The surface covered by this nanobody was a largely polar patch of helices and connecting loops on an antitoxin from Pantoea.

Target sequence: MRYPVDVIPSSCGFIIFCRDIPEAQGHGETSECALQNCRETLIAVLDDRFTAREAIPLPGEVDGHFIDVPLSIAAKVLLLNEVVEQGVSNSELAKRIGLPRQEITRILNLNHTTKIDTIQKAMSALGKTLMLRVC

Starting nanobody sequence: QVQLVESGGGLVQSGDSLRLSCTASGRSFIINEMGWYRQAPGKRRELVADIIRRGSANYADSVKGRFTISRDNTKDTVYLQMNSLKPEDTAVYYCNAYVVSVNEDYWGKGTQVTVSS

Residues are numbered sequentially along each chain, without an antibody numbering scheme, and all substitutions were in the binder. Every structure and effect described here was computed, and none was measured. The starting nanobody served as the first lead.

## Design 1: Asp50Leu and Asn58Ala

Following Asp50Leu and Asn58Ala, the complex showed severely impaired predicted binding. In CDR2, Asp50 had hydrogen-bonded to target Ser89, and Asn58 to target Glu92. Neither new side chain could make such bonds, and no reliable pose emerged.

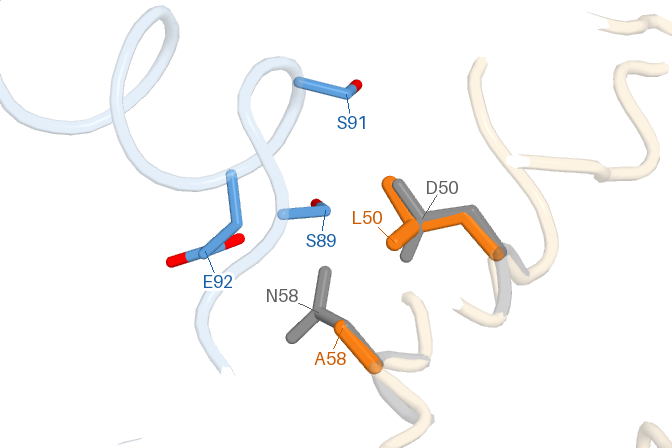
Asp50Leu and Asn58Ala are laid onto the earlier pose near target Ser89, Ser91 and Glu92, with old side chains gray, new ones orange and target residues blue. The close-ups each come from a single predicted structure, whose polar contacts are dashed; a bond that most other predictions lack is treated as absent in the text.

## Design 2: Arg54Tyr and Tyr98Asn

Arg54Tyr with Tyr98Asn was evaluated, and the prediction was strongly unfavorable. Arg54 in CDR2 had only grazed target Val84, whereas Tyr98 in CDR3 had rested against target Arg101 and hydrogen-bonded to Thr105. Losing the ring was a plausible cause, but the pose was uncertain and neither substitution was tested alone.

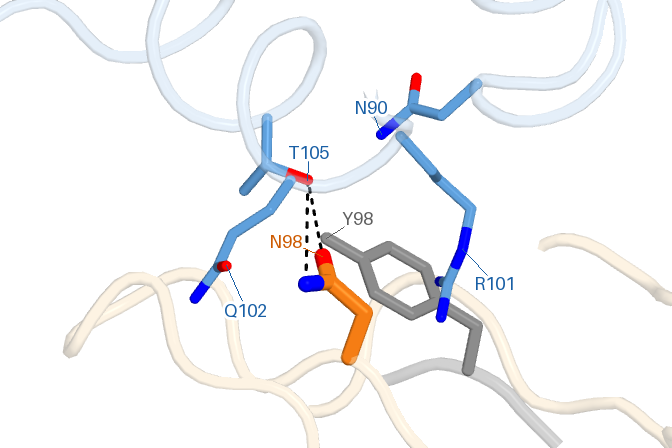
Tyr98Asn is shown with target Asn90, Arg101, Gln102 and Thr105.

## Design 3: Tyr98Pro

The Tyr98Pro variant was expected to bind far more weakly than the current lead, and it could not be placed with confidence. Proline removed the aromatic ring that had lain against target Arg101, and may also have distorted the backbone of CDR3.

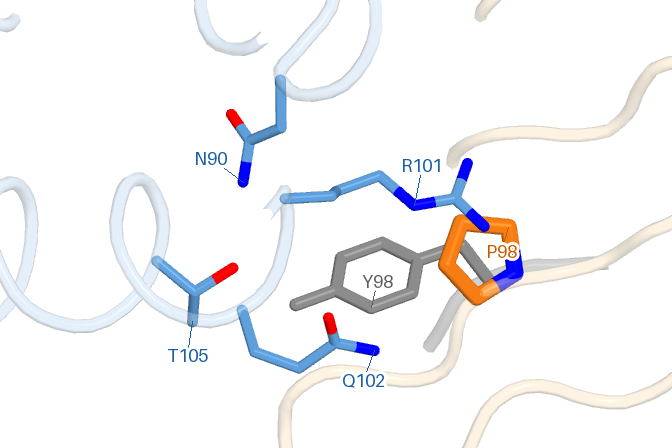
Tyr98Pro is laid onto the earlier pose near target Arg101 and Thr105.

## Design 4: Asp50Gln

After Asp50Gln, predicted binding fell sharply, leaving no dependable pose. Glutamine can form hydrogen bonds, but is longer than aspartate and uncharged. Polarity alone was apparently insufficient opposite target Ser89.

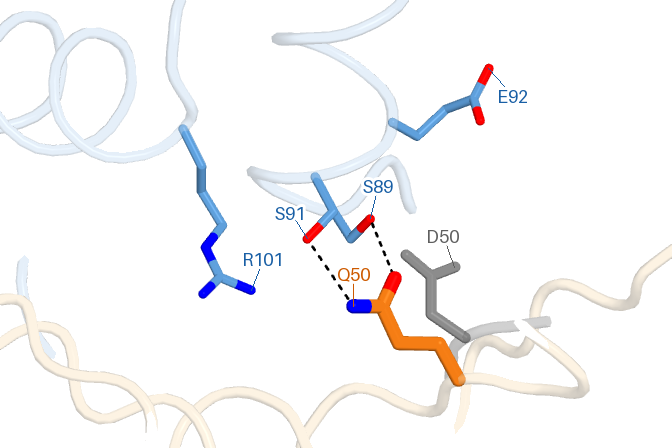
Asp50Gln is shown with target Ser89, Ser91, Glu92 and Arg101.

## Design 5: Asn96Asp and Ser101Thr

For Asn96Asp with Ser101Thr, both in CDR3, the computed effect was unfavorable. Binder residue 96 exchanged a hydrogen bond to target Arg101 for a salt bridge, while the new threonine, like the serine, only brushed target Thr51. However, binder Asn32 lost its hydrogen bond to the Thr51 backbone, and binder Val100 its packing on Thr51. These losses may have outweighed the new charge pair.

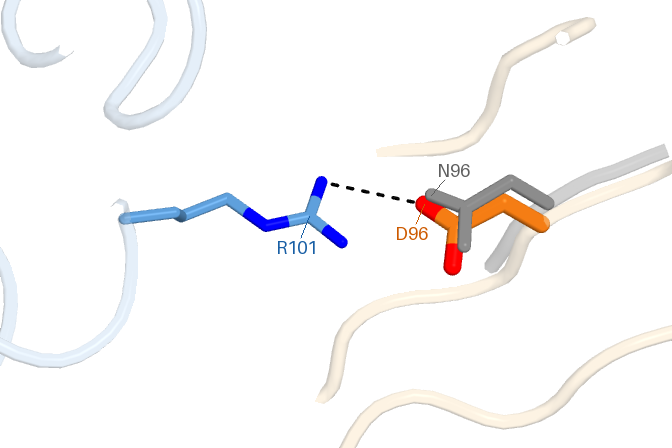
Asn96Asp is shown with target Arg101.

## Design 6: Ile52Thr and Val102Ile

With Ile52Thr and Val102Ile, the nanobody was expected to bind much less tightly, and its placement was unresolved. Ile52 in CDR2 had packed against target Gly87 and Ser89, while Val102 in CDR3 had made no lasting contact. The smaller, more polar threonine may have covered that target loop poorly, though its effect was not isolated.

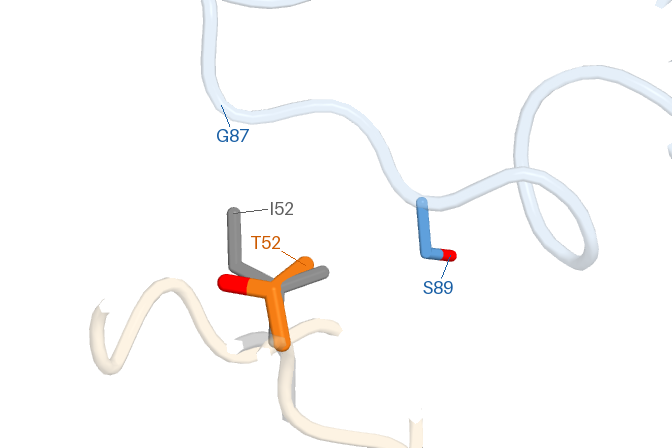
Ile52Thr is shown with target Gly87 and Ser89.

## Design 7: Glu33Ser and Ile52Val

Following Glu33Ser and Ile52Val, modelled binding was greatly impaired, with no trustworthy pose. Glu33 in CDR1 had packed on target Ser89 and Asn90, hydrogen-bonded to the backbone of Asn90 and Ser91, and formed a salt bridge with Arg101. Serine lacked its reach and charge, and valine offered target Gly87 less surface than isoleucine. Either change could have mattered.

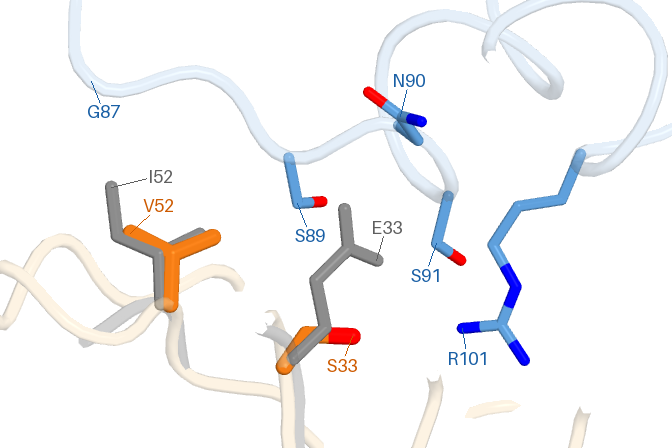
Glu33Ser and Ile52Val are laid onto the earlier pose near target Gly87, Ser89, Asn90, Ser91 and Arg101.

## Design 8: Glu33Arg

Glu33Arg was assessed alone, and the prediction was highly unfavorable, without a settled binding position. The substitution put a positive charge where glutamate had paired with target Arg101, probably turning attraction into repulsion.

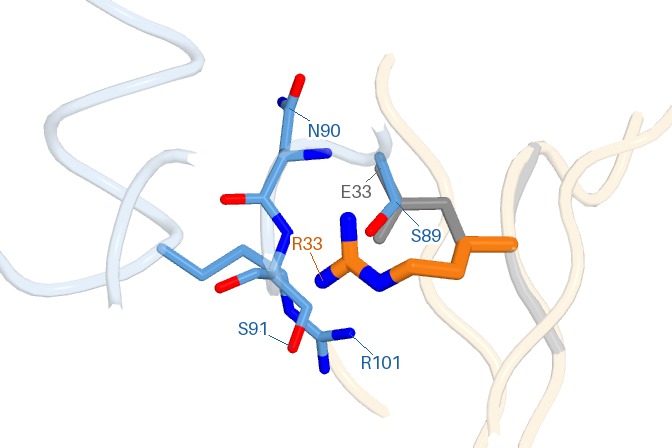
Glu33Arg is laid onto the earlier pose near target Asn90, Ser91 and Arg101.

## Design 9: Glu33Arg and Ser101Asp

The variant carrying Glu33Arg and Ser101Asp was expected to bind far more weakly than the current lead. Its pose was again uncertain. An acid at binder position 101, which had scarcely reached target Thr51, did not offset the charge reversal.

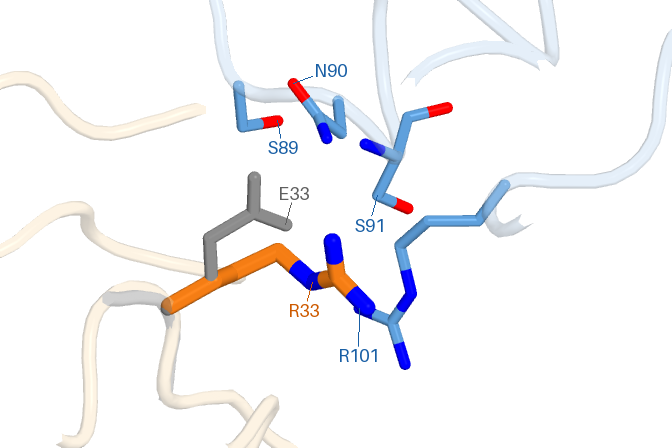
Glu33Arg is laid onto the earlier pose near target Ser89, Asn90, Ser91 and Arg101.

## Design 10: Ser56Gly and Asn58Phe

Following Ser56Gly and Asn58Phe, the complex showed improved predicted binding, and this design became the current lead. Both lay in CDR2, where glycine gave up most of the serine's contact with target Gly87. Phe58 lost the hydrogen bond to target Glu92 but packed on both Glu92 and Lys95, and binder Glu33 gained a further hydrogen bond to target Ser91. The carbon chains of charged residues can support an aromatic ring, a possible explanation, although the two substitutions shared the credit.

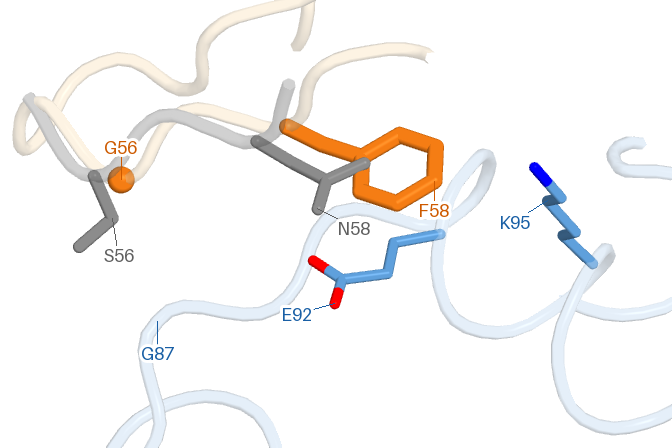
Asn58Phe and Ser56Gly are shown with target Gly87, Glu92 and Lys95.

## Design 11: Tyr98Phe and Ser101Ala

Tyr98Phe with Ser101Ala was evaluated as favorable for predicted binding, and both were carried forward. Phe98 lost the hydrogen bond to target Thr105, but stayed against Arg101 and also packed on Asn90. Binder Asn103 now hydrogen-bonded to Thr105, while Ala101 remained marginal to target Thr51. The tyrosine hydroxyl thus seemed dispensable, though neither substitution could be credited alone.

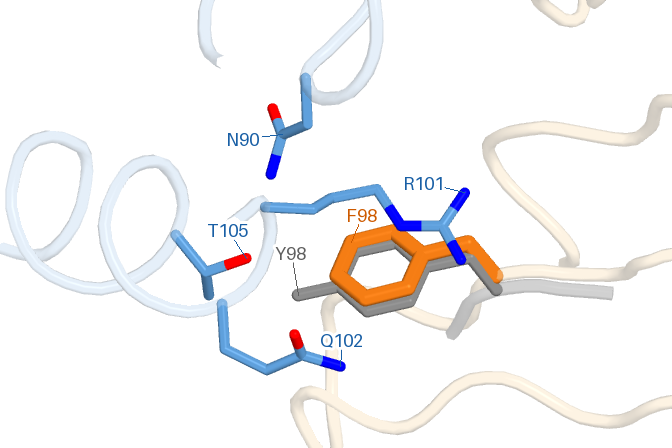
Tyr98Phe is shown with target Asn90, Arg101, Gln102 and Thr105.

## Design 12: Phe58Met

The Phe58Met variant was expected to bind more weakly than the current lead. Methionine packed on target Ser91 and Glu92 but no longer on Lys95, suggesting that a flexible chain covered this helix less well than the flat phenyl ring.

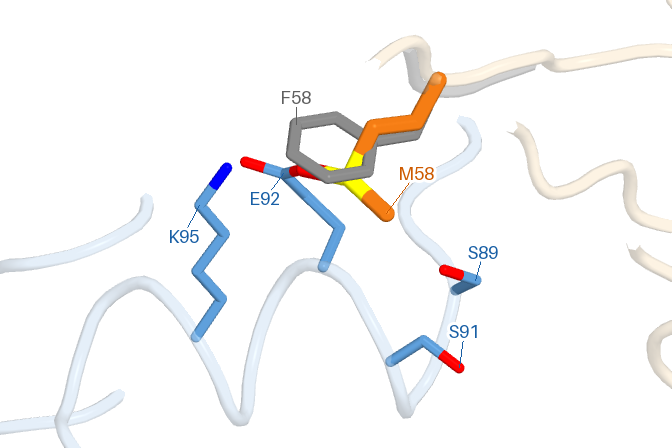
Phe58Met is shown with target Ser91, Glu92 and Lys95.

## Design 13: Ile52Ser and Phe58His

After Ile52Ser and Phe58His, computed binding dropped steeply, and no convincing pose remained. Serine removed most of the bulk facing target Gly87 and Ser89, while histidine offered Glu92 and Lys95 a smaller, more polar ring. Both changes may have weakened packing.

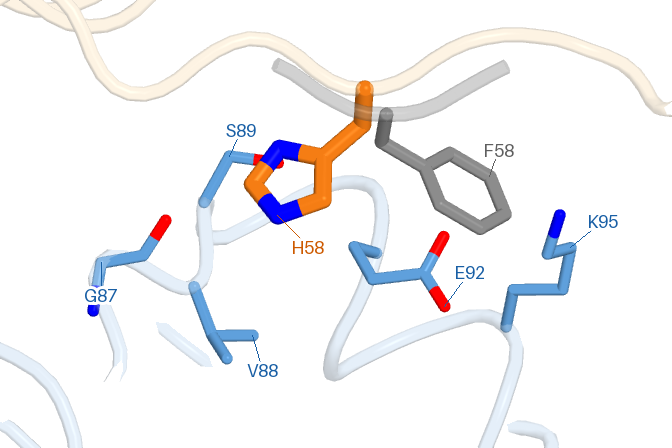
Phe58His is shown with target Ser89, Glu92 and Lys95.

## Design 14: Arg54Thr

For Arg54Thr, the predicted effect was favorable, and the variant became the current lead. Arginine had only skimmed target Val84, and threonine made no persistent contact with the target. The contacts therefore did not explain the gain.

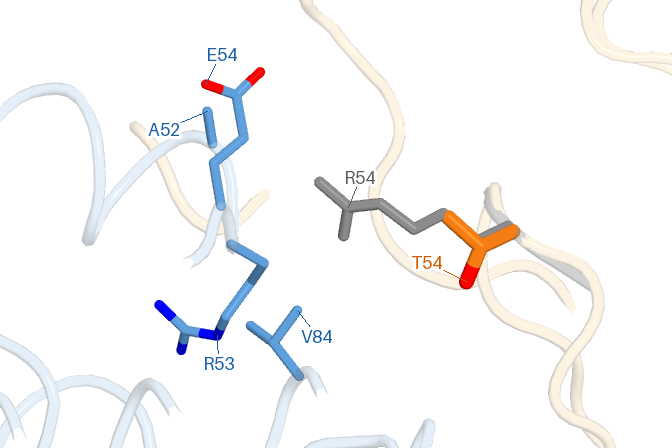
Arg54Thr is shown with target Ala52, Arg53, Glu54 and Val84.

## Design 15: Asp50Glu and Phe98Gln

With Asp50Glu and Phe98Gln, much weaker binding was expected. Glu50 kept the hydrogen bonds that Asp50 by now made to target Ser89 and Ser91. Gln98 hydrogen-bonded to target Asn90 and Thr105 and still packed on Arg101, but lost the ring's packing on Asn90 and Gln102.

Elsewhere, binder Ile30 met target Ala52, binder Phe58 met target Val88, and binder Tyr37 hydrogen-bonded to target Arg101. However, binder Glu33 lost its hydrogen bonds to Ser91 and its salt bridge with Arg101, which suggested that the added contacts were worth less than those displaced.

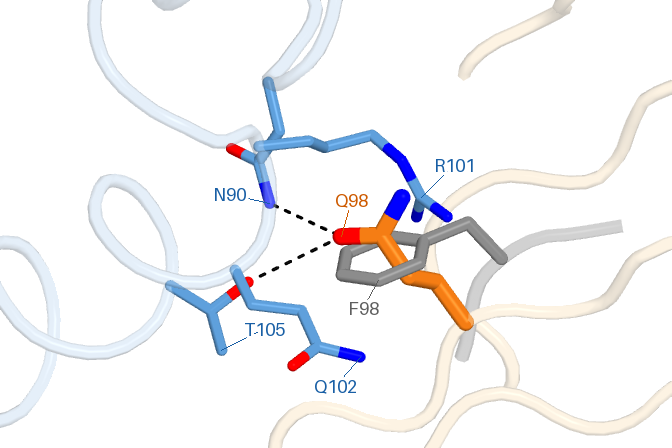
Phe98Gln is shown with target Asn90, Arg101, Gln102 and Thr105.

## Design 16: Glu33Asp and Asn103Asp

Following Glu33Asp and Asn103Asp, predicted binding was heavily impaired, and the pose was in doubt. Asp33 kept the charge but may have been too short to bridge target Ser91 and Arg101. In CDR3, Asn103 had packed on target Gln102 and Thr105, hydrogen-bonding to the backbone of the former and to the latter. Aspartate lacked its amide donor, so either substitution could have been responsible.

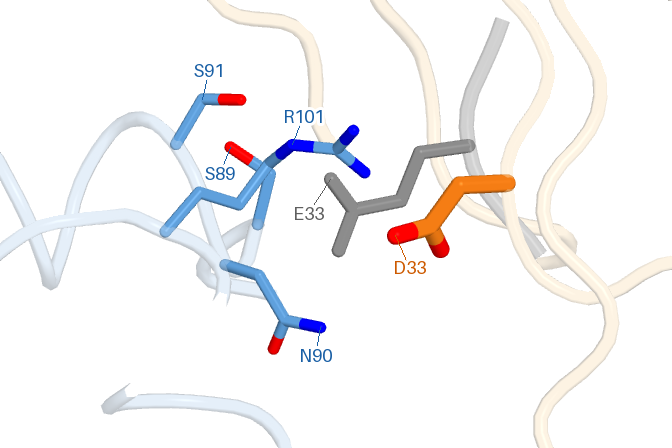
Glu33Asp is shown with target Ser89, Asn90, Ser91 and Arg101.

## Design 17: Phe58Trp and Asn103Gly

Phe58Trp with Asn103Gly was judged strongly unfavorable for modelled binding, and no clear arrangement emerged. Tryptophan may have fitted poorly against target Glu92 and Lys95, but glycine also removed the side chain that engaged target Gln102 and Thr105. The effects could not be separated.

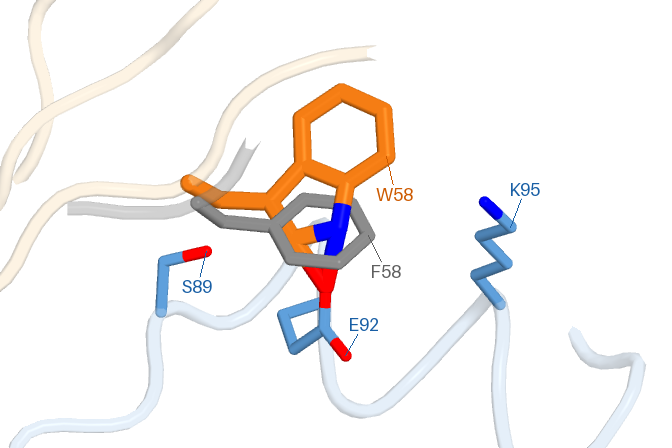
Phe58Trp is shown with target Ser89, Glu92 and Lys95.

## Design 18: Val100Gly and Asn103Asp

The variant with Val100Gly and Asn103Asp was expected to bind far less tightly than the current lead, and it could not be positioned reliably. Glycine removed the side chain that had packed on target Thr51 and Arg53, while aspartate again replaced the amide facing Gln102. Both ends of this CDR3 segment may have lost their hold.

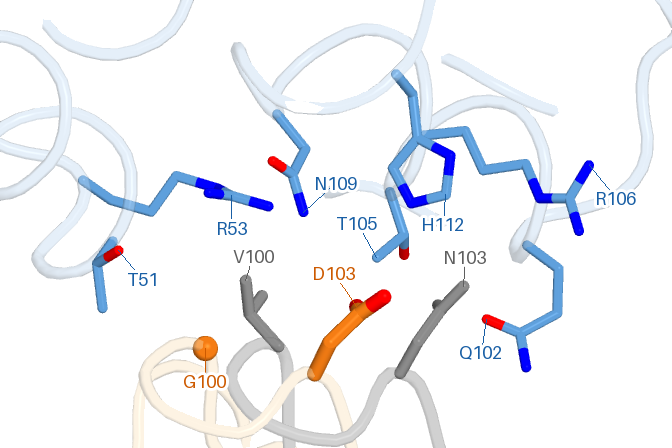
Asn103Asp and Val100Gly are shown with target Thr51, Arg53, Gln102 and Thr105.

## What the predictions favored

The best overall was design 14, which carried Arg54Thr, Ser56Gly, Asn58Phe, Tyr98Phe and Ser101Ala. It was predicted to bind far better than the starting nanobody, with a confidently modelled interface.

Final nanobody sequence: QVQLVESGGGLVQSGDSLRLSCTASGRSFIINEMGWYRQAPGKRRELVADIIRTGGAFYADSVKGRFTISRDNTKDTVYLQMNSLKPEDTAVYYCNAFVVAVNEDYWGKGTQVTVSS

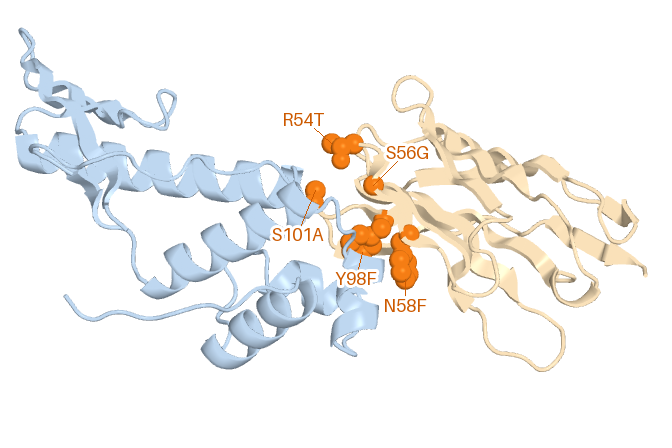
The final complex is shown with the target pale blue, the binder pale orange and side chains that differ from the start as orange spheres.

The predictions favored a polar core around target Ser89, Asn90, Ser91 and Arg101, served by binder Glu33 and Asp50. Binder Asn96 and Asp105 also engaged Arg101, while Asn103 supplied an amide to target Gln102 and Thr105, and Asn32 bonded to the target Thr51 backbone.

Around this core, they favored nonpolar binder side chains: Phe58 on target Glu92 and Lys95, Phe98 on Asn90, Arg101 and Gln102, Ile52 on Gly87 and Ser89, and Val100 on Thr51 and Arg53. Small residues suited the peripheral binder positions 54, 56 and 101.

The clearest changes to avoid, each tested alone, were arginine at binder position 33, glutamine at 50, methionine at 58 and proline at 98. Shortening Glu33, shrinking Ile52 or Val100, replacing Asn103, or putting an amide at 98 also accompanied large predicted losses, though only in combination with other substitutions.